Client: The target is the peptidase C51 domain of the probable autolysin SsaALP from Staphylococcus aureus.

Target sequence: TPTATTGSNGNASSFNHQNLYTAGQCTWYVFDRRAQAGSPISTYWSDAKYWAGNAANDGYQVNNTPSVGSIMQSTPGPYGHVAYVERVNGDGSILISEMNYTYGPYNMNYRTIPASEVSSYAFIH

Starting antibody Fv, VH and VL: VH: QVQLVQSGAEVKKPGASVKVSCKASGYTSYYDNVNWMRQAPGQGLEWMGWIAIYDGATTYADKFQGRVTFTLDTSISTAYMELSRLRSDDTAVYYCARLVVDEEEATFNIIWGQGTLVTVSS VL: DVVMTQSPLSLPVTLGQPASISCRSSQSVVQFYGVNELHWYLQKPGQSPQLLIYEASKRVSGVPDRFSGSGSGTDFTLKISRVEAEDVGVYYCMQRRHTPRTFGQGTKLEIK

In silico complex, binder last:
Amino acid sequence: TPTATTGSNGNASSFNHQNLYTAGQCTWYVFDRRAQAGSPISTYWSDAKYWAGNAANDGYQVNNTPSVGSIMQSTPGPYGHVAYVERVNGDGSILISEMNYTYGPYNMNYRTIPASEVSSYAFIH
Amino acid sequence: QVQLVQSGAEVKKPGASVKVSCKASGYTSYYDNVNWMRQAPGQGLEWMGWIAIYDGATTYADKFQGRVTFTLDTSISTAYMELSRLRSDDTAVYYCARLVVDEEEATFNIIWGQGTLVTVSS
Amino acid sequence: DVVMTQSPLSLPVTLGQPASISCRSSQSVVQFYGVNELHWYLQKPGQSPQLLIYEASKRVSGVPDRFSGSGSGTDFTLKISRVEAEDVGVYYCMQRRHTPRTFGQGTKLEIK
């Protein structure tokens, strides 16, 4: 099972880059964005709603506290949603990037998540 | 800063085809899409469709389905729009547009190329 | 196709005075997560369109704060609190919620 280990950035460019998530979907985007940031994740975590549980099973830290580069998971609709944390602001709000949220498949957007909502999401580190 | 530079004006006869290029310089995201629009002289704007940079997936407005083809040459950061079986009412300025990400502010903008006049006349 | 109807189509304004442009869509442009997929563009004479307001009310970086957008669902408004000479051009609303994406007819703003 392709699983990132803690601190495994030595030869990040040689990890399995094959992205088996459906292109244009939120899961596809976050997998690729994590790889580009040197923090690869599994391509086998299935629908976004399962990512927190599957990430925990693979040894990733999962909690309700954001960090730059962490994955914000939410559970809207039948499949859930995942986004990448680009910035944590001084007031506790966060800036995320995501795909297939605002403008449909293949369309990236940014959102600011207000500090009052941040603790209601799971973050995969 | 991102700039989109389009190919030069073209004069075509009815029945011909035209291929307009749109070259990006500066930072761009391969998560982006290239949108194509046109504007007939003295008229408003009309969306023709888009192409996804990552895998070349396309969406065409029904009006142009069967006559328009979008393609990419990612090695030179260039998108192409080809419109076939031209008619006089295809005379318009054709535009490409792309997402621009401001890395400092993490906000989005959409920038447009300078436009390419295609004149269809006999 | 979703029809975007702007009013007025011609808008002569005295320098320094406010201006208001209405845009109505024939169908709601609110997407699944509640975002209004409505953008405002300005096309200055001889230039390509430039994005001013996205998602109904958000200003693109560098756009002066005298421009503001409001509205939701099917009814949207662009306001300019004090018109300046550089604001001359044609304003378009555009929706991207529905395929094909569609533009309003345009509102030509002129200094009288």
């Amino acid at each position: 099972t392709p699983t990132a280990t803690t601190g495994s950035n030595g030869n990040a460019s040689s990890f399995n880059h094959q992205n088996l998530y459906t292109a244009g979907q939120c899961t596809w985007y976050v997998f690729d964005r994590r790889a580009q940031a040197g923090s690869p994740i599994s391509t086998y975590w299935s629908d976004a709603k399962y990512w927190a549980g599957n990430a925990a099973n693979d040894g990733y830290q999962v909690n309700n506290t954001p960090s730059v580069g962490s994955i914000m998971q939410s559970t809207p609709g039948p499949y859930g949603h995942v986004a990448y944390v680009e910035r944590v602001n001084g007031d506790g709000s966060i800036l995320i990037s995501e795909m297939n949220y605002t403008y449909g498949p293949y369309n990236m957007n940014y959102r600011t998540i207000p500090a009052s909502e941040v603790s209601s999401y799971a973050f995969i580190h | 800063q991102v700039q989109l530079v389009q190919s030069g004006a073209e004069v075509k006869k009815p029945g011909a085809s035209v291929k307009v290029s749109c070259k990006a310089s500066g930072y761009t995201s391969y998560y982006d899409n290239v949108n194509w629009m046109r504007q007939a002289p003295g008229q408003g704007l009309e969306w023709m469709g888009w192409i996804a940079i990552y895998d070349g997936a396309t969406t065409y407005a029904d009006k142009f389905q069967g006559r328009v083809t979008f393609t990419l040459d990612t090695s030179i950061s260039t998108a192409y729009m080809e419109l076939s079986r031209l008619r006089s009412d295809d005379t318009a300025v054709y535009y490409c547009a792309r997402l621009v990400v401001d890395e400092e502010e993490a906000t989005f903008n959409i920038i447009w190329g300078q436009g390419t006049l295609v004149t269809v006349s006999s | 196709d979703v029809v975007m109807t702007q009013s007025p189509l011609s808008l002569p304004v005295t320098l320094g005075q406010p201006a208001s442009i209405s845009c109505r869509s024939s169908q709601s442009v609110v997407q699944f997560y509640g975002v209004n997929e409505l953008h405002w563009y300005l096309q200055k004479p001889g230039q390509s369109p430039q994005l001013l307001i996205y998602e109904a009310s958000k200003r693109v970086s560098g756009v002066p704060d005298r421009f503001s957008g409001s509205g939701s669902g099917t009814d949207f408004t662009l306001k300019i609190s004090r018109v300046e000479a550089e604001d001359v051009g044609v304003y378009y609303c555009m929706q991207r919620r529905h395929t094909p994406r569609t533009f309003g007819q345009g509102t030509k703003l002129e200094i009288k």

Consultant: Every structure we discuss is a computed model of binder and target, so the binding outcomes are predictions rather than measurements.

Client: Numbering each chain sequentially, the first step is VH Tyr54Ala. How would you characterise the outcome?

Consultant: Predicted binding improves, and this variant becomes the template, the best design so far and the base for the next swap. The CDR-H2 tyrosine rests against target Trp28, and alanine still reaches it, so the large ring appears unnecessary. VH Tyr30 loses a hydrogen bond to target Asp32 and VH Tyr31 leaves Trp28, so the contacts alone don't explain the gain.

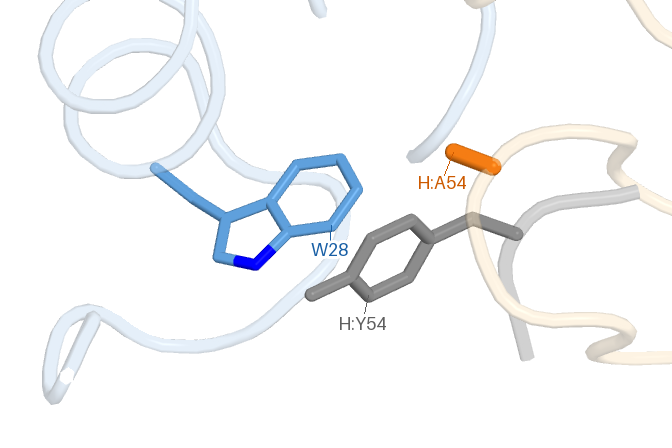
VH Tyr54Ala beside target Trp28, with the old side chain gray, the new one orange and the target's residues blue. Only one of the repeated predictions is pictured each time, with dashes for its possible hydrogen bonds; the text follows the consensus of the predictions, so the two can differ.

Client: How does VH Tyr31Val alter recognition of the target?

Consultant: Predicted recognition worsens sharply, so the template stays. This CDR-H1 tyrosine lies against target Tyr29, Asp32, Met99 and Met108, and hydrogen-bonds to Gln36 and the Arg33 backbone. With valine, the binder has no reliable modelled placement. A short, branched side chain probably cannot span that patch, and it has no hydroxyl.

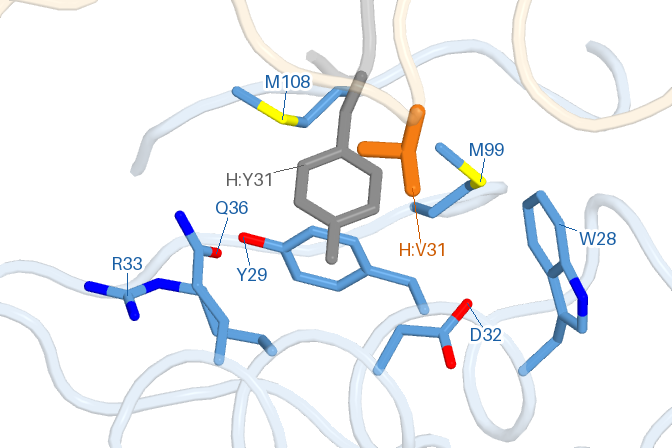
VH Tyr31Val among target Trp28, Tyr29, Asp32, Arg33, Gln36, Met99 and Met108.

Client: Does VH Ala57Glu make the binder stickier?

Consultant: No, it is predicted to be about equally sticky, and alanine stays. Either residue at this CDR-H2 position leans on target Tyr106, and the added charge finds no partner.

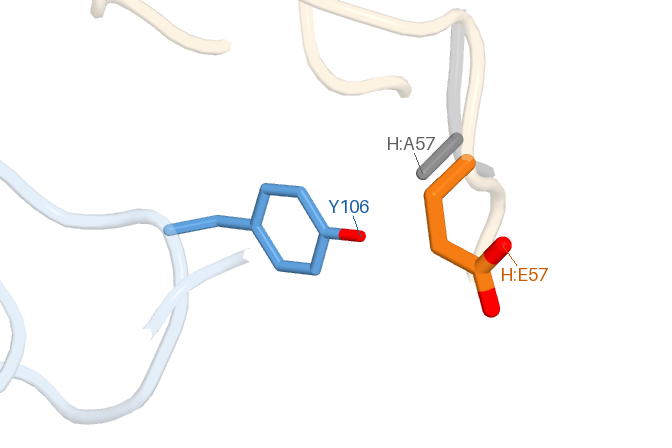
VH Ala57Glu next to target Tyr106.

Client: Does VH Phe108Ile outperform the template?

Consultant: No, the prediction is that it probably underperforms, so we keep phenylalanine. Both side chains meet target Tyr103 from CDR-H3, but an aromatic ring may fit that tyrosine better. VL Glu37 also loses touch with Tyr103, although VH Tyr31 picks up target Trp28 and VL Glu55 picks up target Thr102.

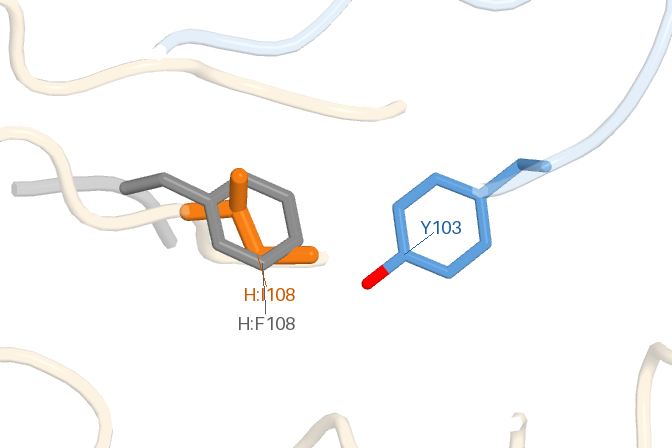
VH Phe108Ile next to target Tyr103.

Client: What is your verdict on VL Phe32Tyr?

Consultant: Neutral; predicted binding is flat, and the template is unchanged. The CDR-L1 phenylalanine sits against target Pro76 and Gly77, whereas tyrosine only grazes those residues and Pro78. Its hydroxyl gains no hydrogen bond on this loop.

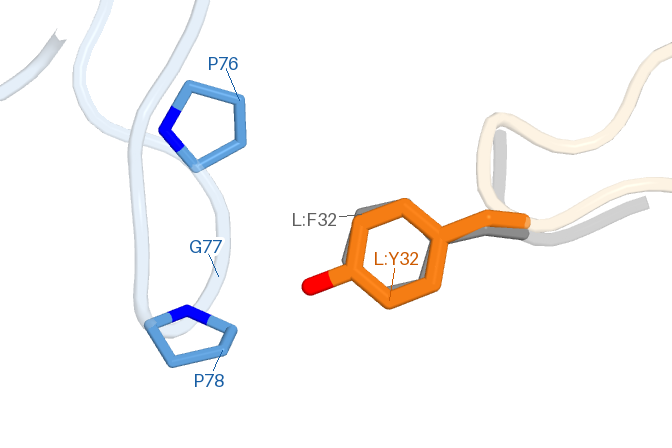
VL Phe32Tyr by target Pro76, Gly77 and Pro78.

Client: Characterise the outcome of VH Glu104Trp.

Consultant: Modelled binding is essentially unchanged, so glutamate remains. This CDR-H3 residue hydrogen-bonds to target Arg87 through its own backbone, while tryptophan merely brushes the arginine. Tolerance of so different a side chain suggests a peripheral position.

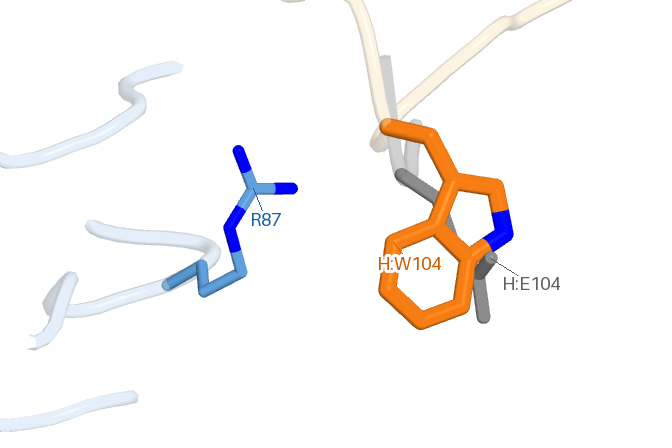
VH Glu104Trp near target Arg87.

Client: What does VL Gln31Leu do to recognition?

Consultant: It is predicted to become far worse, and the swap is dropped. The CDR-L1 glutamine hydrogen-bonds to the backbone of target Tyr101 and rests on Thr102. Leucine yields no trustworthy model of the complex. It is similar in size but has no polar group, which suggests that bonding to this loop's backbone matters.

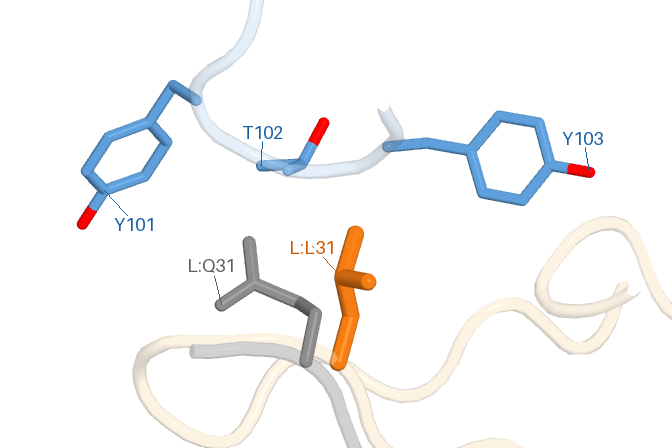
VL Gln31Leu with target Tyr101, Thr102 and Tyr103.

Client: Is the binder stickier with VH Val101Pro?

Consultant: Yes, it is predicted to be stickier, and proline joins the template. Both residues lie against target Tyr110, so the contacts don't explain the difference. Proline restricts the backbone and may hold CDR-H3 in a suitable shape.

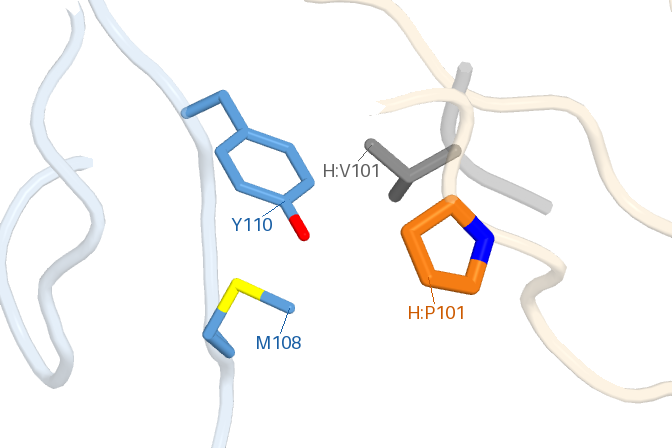
VH Val101Pro with target Met108 and Tyr110.

Client: Does VH Ala106Ile outperform that template?

Consultant: No, it underperforms in the prediction, and alanine stays. This CDR-H3 alanine only skims target Leu95, Tyr110 and Thr112, while isoleucine presses on Thr112. Elsewhere, VH Tyr31 loses target Met99, and VH Tyr30 and Ala54 reach target Asn16. The extra bulk may nudge the binder into a less suitable position.

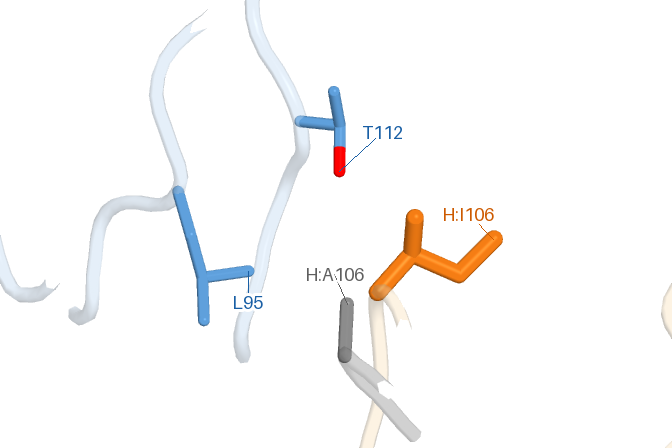
VH Ala106Ile by target Leu95 and Thr112.

Client: What verdict would you give VL Glu55Ser?

Consultant: Neutral; computed binding is level, so the template keeps glutamate. From CDR-L2, it lies against target Tyr103 and hydrogen-bonds to it, whereas serine makes only glancing contact with Thr102. VH Asn33 and VL Gln31 also lose hydrogen bonds, but new contacts from VH Tyr27, Thr28 and Ser29 to target Thr3 may compensate.

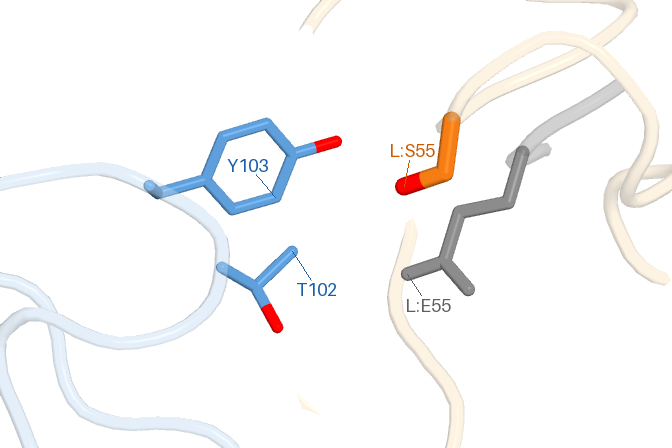
VL Glu55Ser by target Thr102 and Tyr103.

Client: How would you characterise VH Glu104Asp?

Consultant: Predicted binding is about the same, and the swap isn't kept. In the current template, glutamate hardly reaches target Arg87, while aspartate forms a salt bridge with it. Such a pair may add little at an interface's edge, where water competes for both charges.

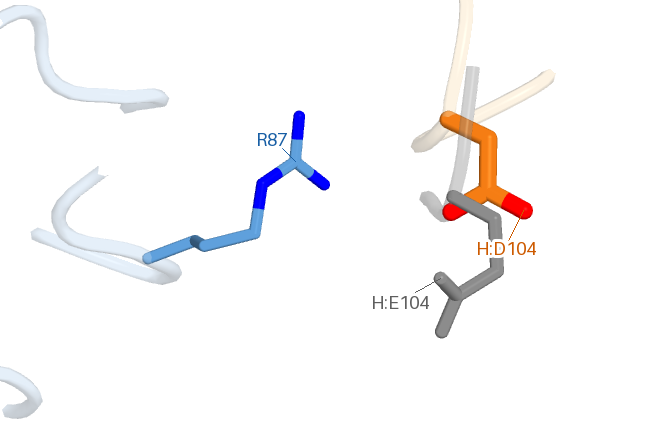
VH Glu104Asp near target Arg87.

Client: How does VH Tyr31Ile change recognition?

Consultant: Predicted recognition is much worse, so tyrosine stays. Its ring nestles among target Tyr29, Asp32, Met99 and Met108, while the isoleucine variant cannot be placed with confidence. Taken with valine, this suggests that hydrophobicity alone can't replace the ring's reach and flat shape.

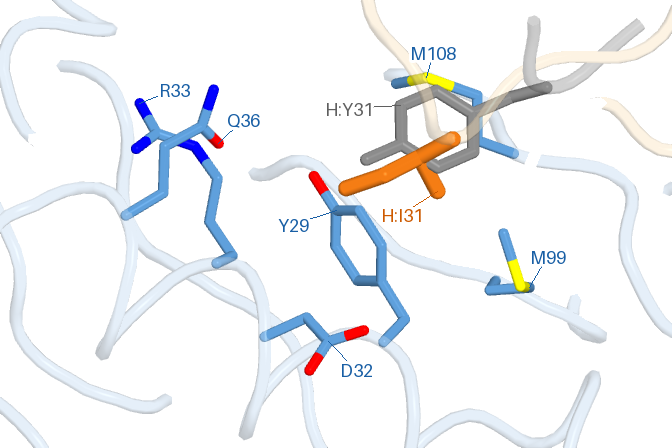
VH Tyr31Ile among target Tyr29, Asp32, Arg33, Gln36, Met99 and Met108.

Client: Does VH Ala106Leu make it stickier?

Consultant: No, it is expected to be less sticky, and the template stands. Like isoleucine, leucine turns alanine's light touch into firm contact with target Thr112. VH Glu105 gains contacts, including a salt bridge to target Arg87, yet the variant still ranks lower. Both larger residues fare worse, so a small one seems to suit this spot.

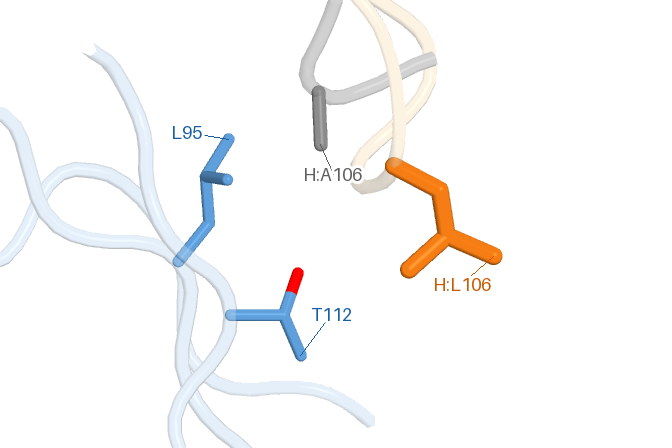
VH Ala106Leu by target Leu95 and Thr112.

Client: Does VL Gln31Asn outperform the template?

Consultant: No, they are predicted to perform alike, and glutamine remains. Here glutamine hydrogen-bonds to the backbone of target Tyr101 and Thr102, and the shorter asparagine keeps the Thr102 bond. Set beside leucine, this suggests that the amide matters more than the exact length.

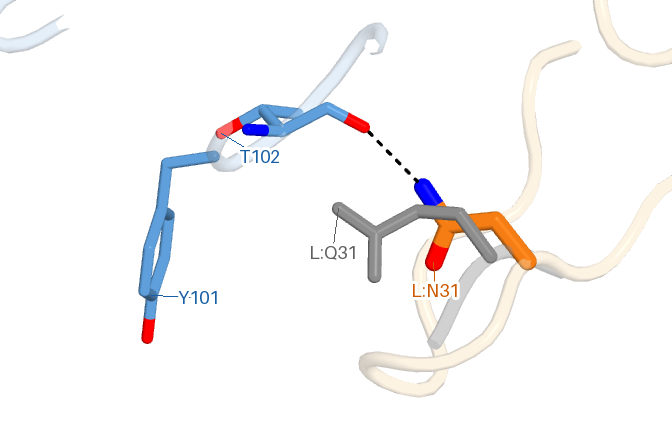
VL Gln31Asn with target Tyr101 and Thr102.

Client: And your verdict on VL Glu55Gln?

Consultant: Unfavourable; predicted binding falls steeply, and we keep glutamate. Glutamine still hydrogen-bonds to target Tyr103 but no longer lies against it. VL His39 also leaves that ring, while VL Glu37 and Arg96 gain bonds to it. Since serine is tolerated, lost charge alone is an unlikely cause. VL Gln31 loses its bonds to the backbone of target Tyr101 and Thr102, so a disturbed fit along that loop is more plausible.

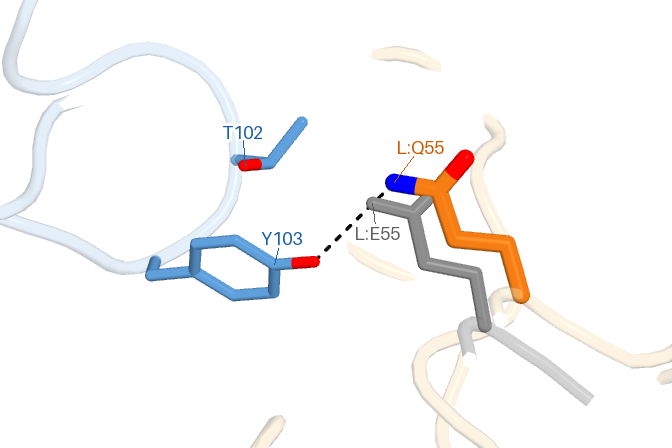
VL Glu55Gln by target Thr102 and Tyr103.

Client: Characterise the step VH Asn33Met.

Consultant: Modelled binding is impaired, so asparagine stays. From CDR-H1, it hydrogen-bonds to target Asn107 and the backbone of Tyr106. Methionine simply rests against Asn107, and a long, nonpolar side chain is probably a poorer match for these polar groups.

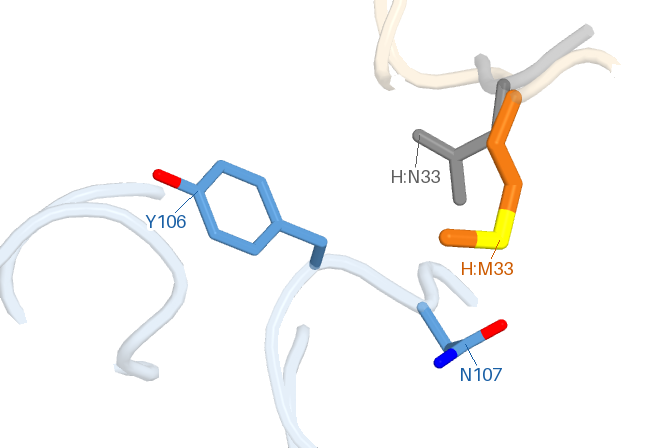
VH Asn33Met with target Tyr106 and Asn107.

Client: How does VL Arg96Ile alter recognition?

Consultant: Predicted recognition improves greatly, and isoleucine enters the template. The CDR-L3 arginine contacts target Tyr103 and hydrogen-bonds to Asn107; isoleucine keeps only the Tyr103 contact. New backbone-to-backbone hydrogen bonds join VH Tyr31 to target Met108 and VH Asp32 to target Tyr106, and VH Tyr31 regains target Trp28. VH Asn33 trades its earlier bonds for others, including one to the backbone of target Pro105, while VL Gln31 loses its bond to target Thr102. A compact, uncharged residue may let this target loop settle closer to CDR-H1.

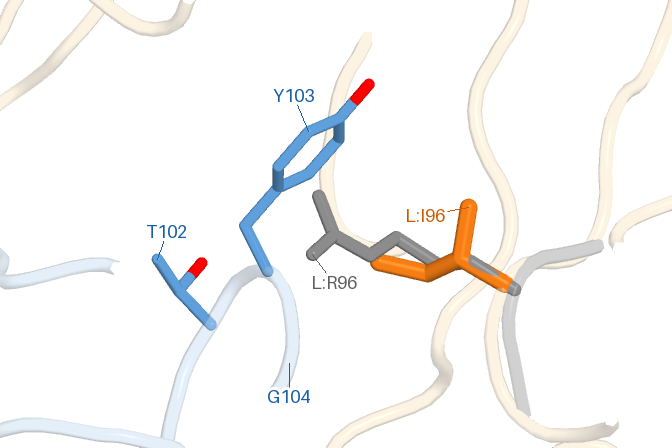
VL Arg96Ile with target Thr102, Tyr103 and Gly104, the old binder laid onto the new pose.

Client: Which design is best overall?

Consultant: The one carrying VH Tyr54Ala + VH Val101Pro + VL Arg96Ile. It is predicted to bind far better than the start, and its interface is modelled with confidence.

Its sequence: VH: QVQLVQSGAEVKKPGASVKVSCKASGYTSYYDNVNWMRQAPGQGLEWMGWIAIADGATTYADKFQGRVTFTLDTSISTAYMELSRLRSDDTAVYYCARLVPDEEEATFNIIWGQGTLVTVSS VL: DVVMTQSPLSLPVTLGQPASISCRSSQSVVQFYGVNELHWYLQKPGQSPQLLIYEASKRVSGVPDRFSGSGSGTDFTLKISRVEAEDVGVYYCMQIRHTPRTFGQGTKLEIK

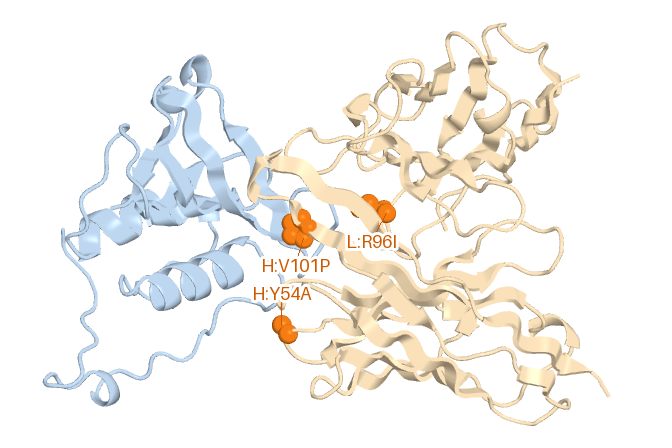
The whole final complex, with the target pale blue, the binder pale orange and the side chains that differ from the start as orange spheres.

Client: So what does this target want from a binder?

Consultant: The predictions favour a close fit around the target loop from Tyr101 to Asn107. In the best design, target Tyr103 is surrounded by VL Ile96 and His39 and VH Leu99 and Ile110, while target Tyr106 meets VH Trp50, Ala52, Ala54, Asp55 and Ala57. Alongside, they favour tyrosine at VH 31, spanning target Trp28, Tyr29, Met99 and Met108.

They also favour amides at VL 31 and VH 33 to bond with the loop's backbone, isoleucine over arginine at VL 96, proline at VH 101 against target Tyr110, alanine at VH 54 and 106, and probably an aromatic ring at VH 108.

They argue against branched aliphatic residues at VH 31 or VL 31, methionine at VH 33, extra bulk at VH 106 and glutamine at VL 55, although serine is tolerated there. The swaps tried at VH 57, VH 104 and VL 32 change little, even when a salt bridge appears, so an added contact need not mean stronger predicted binding.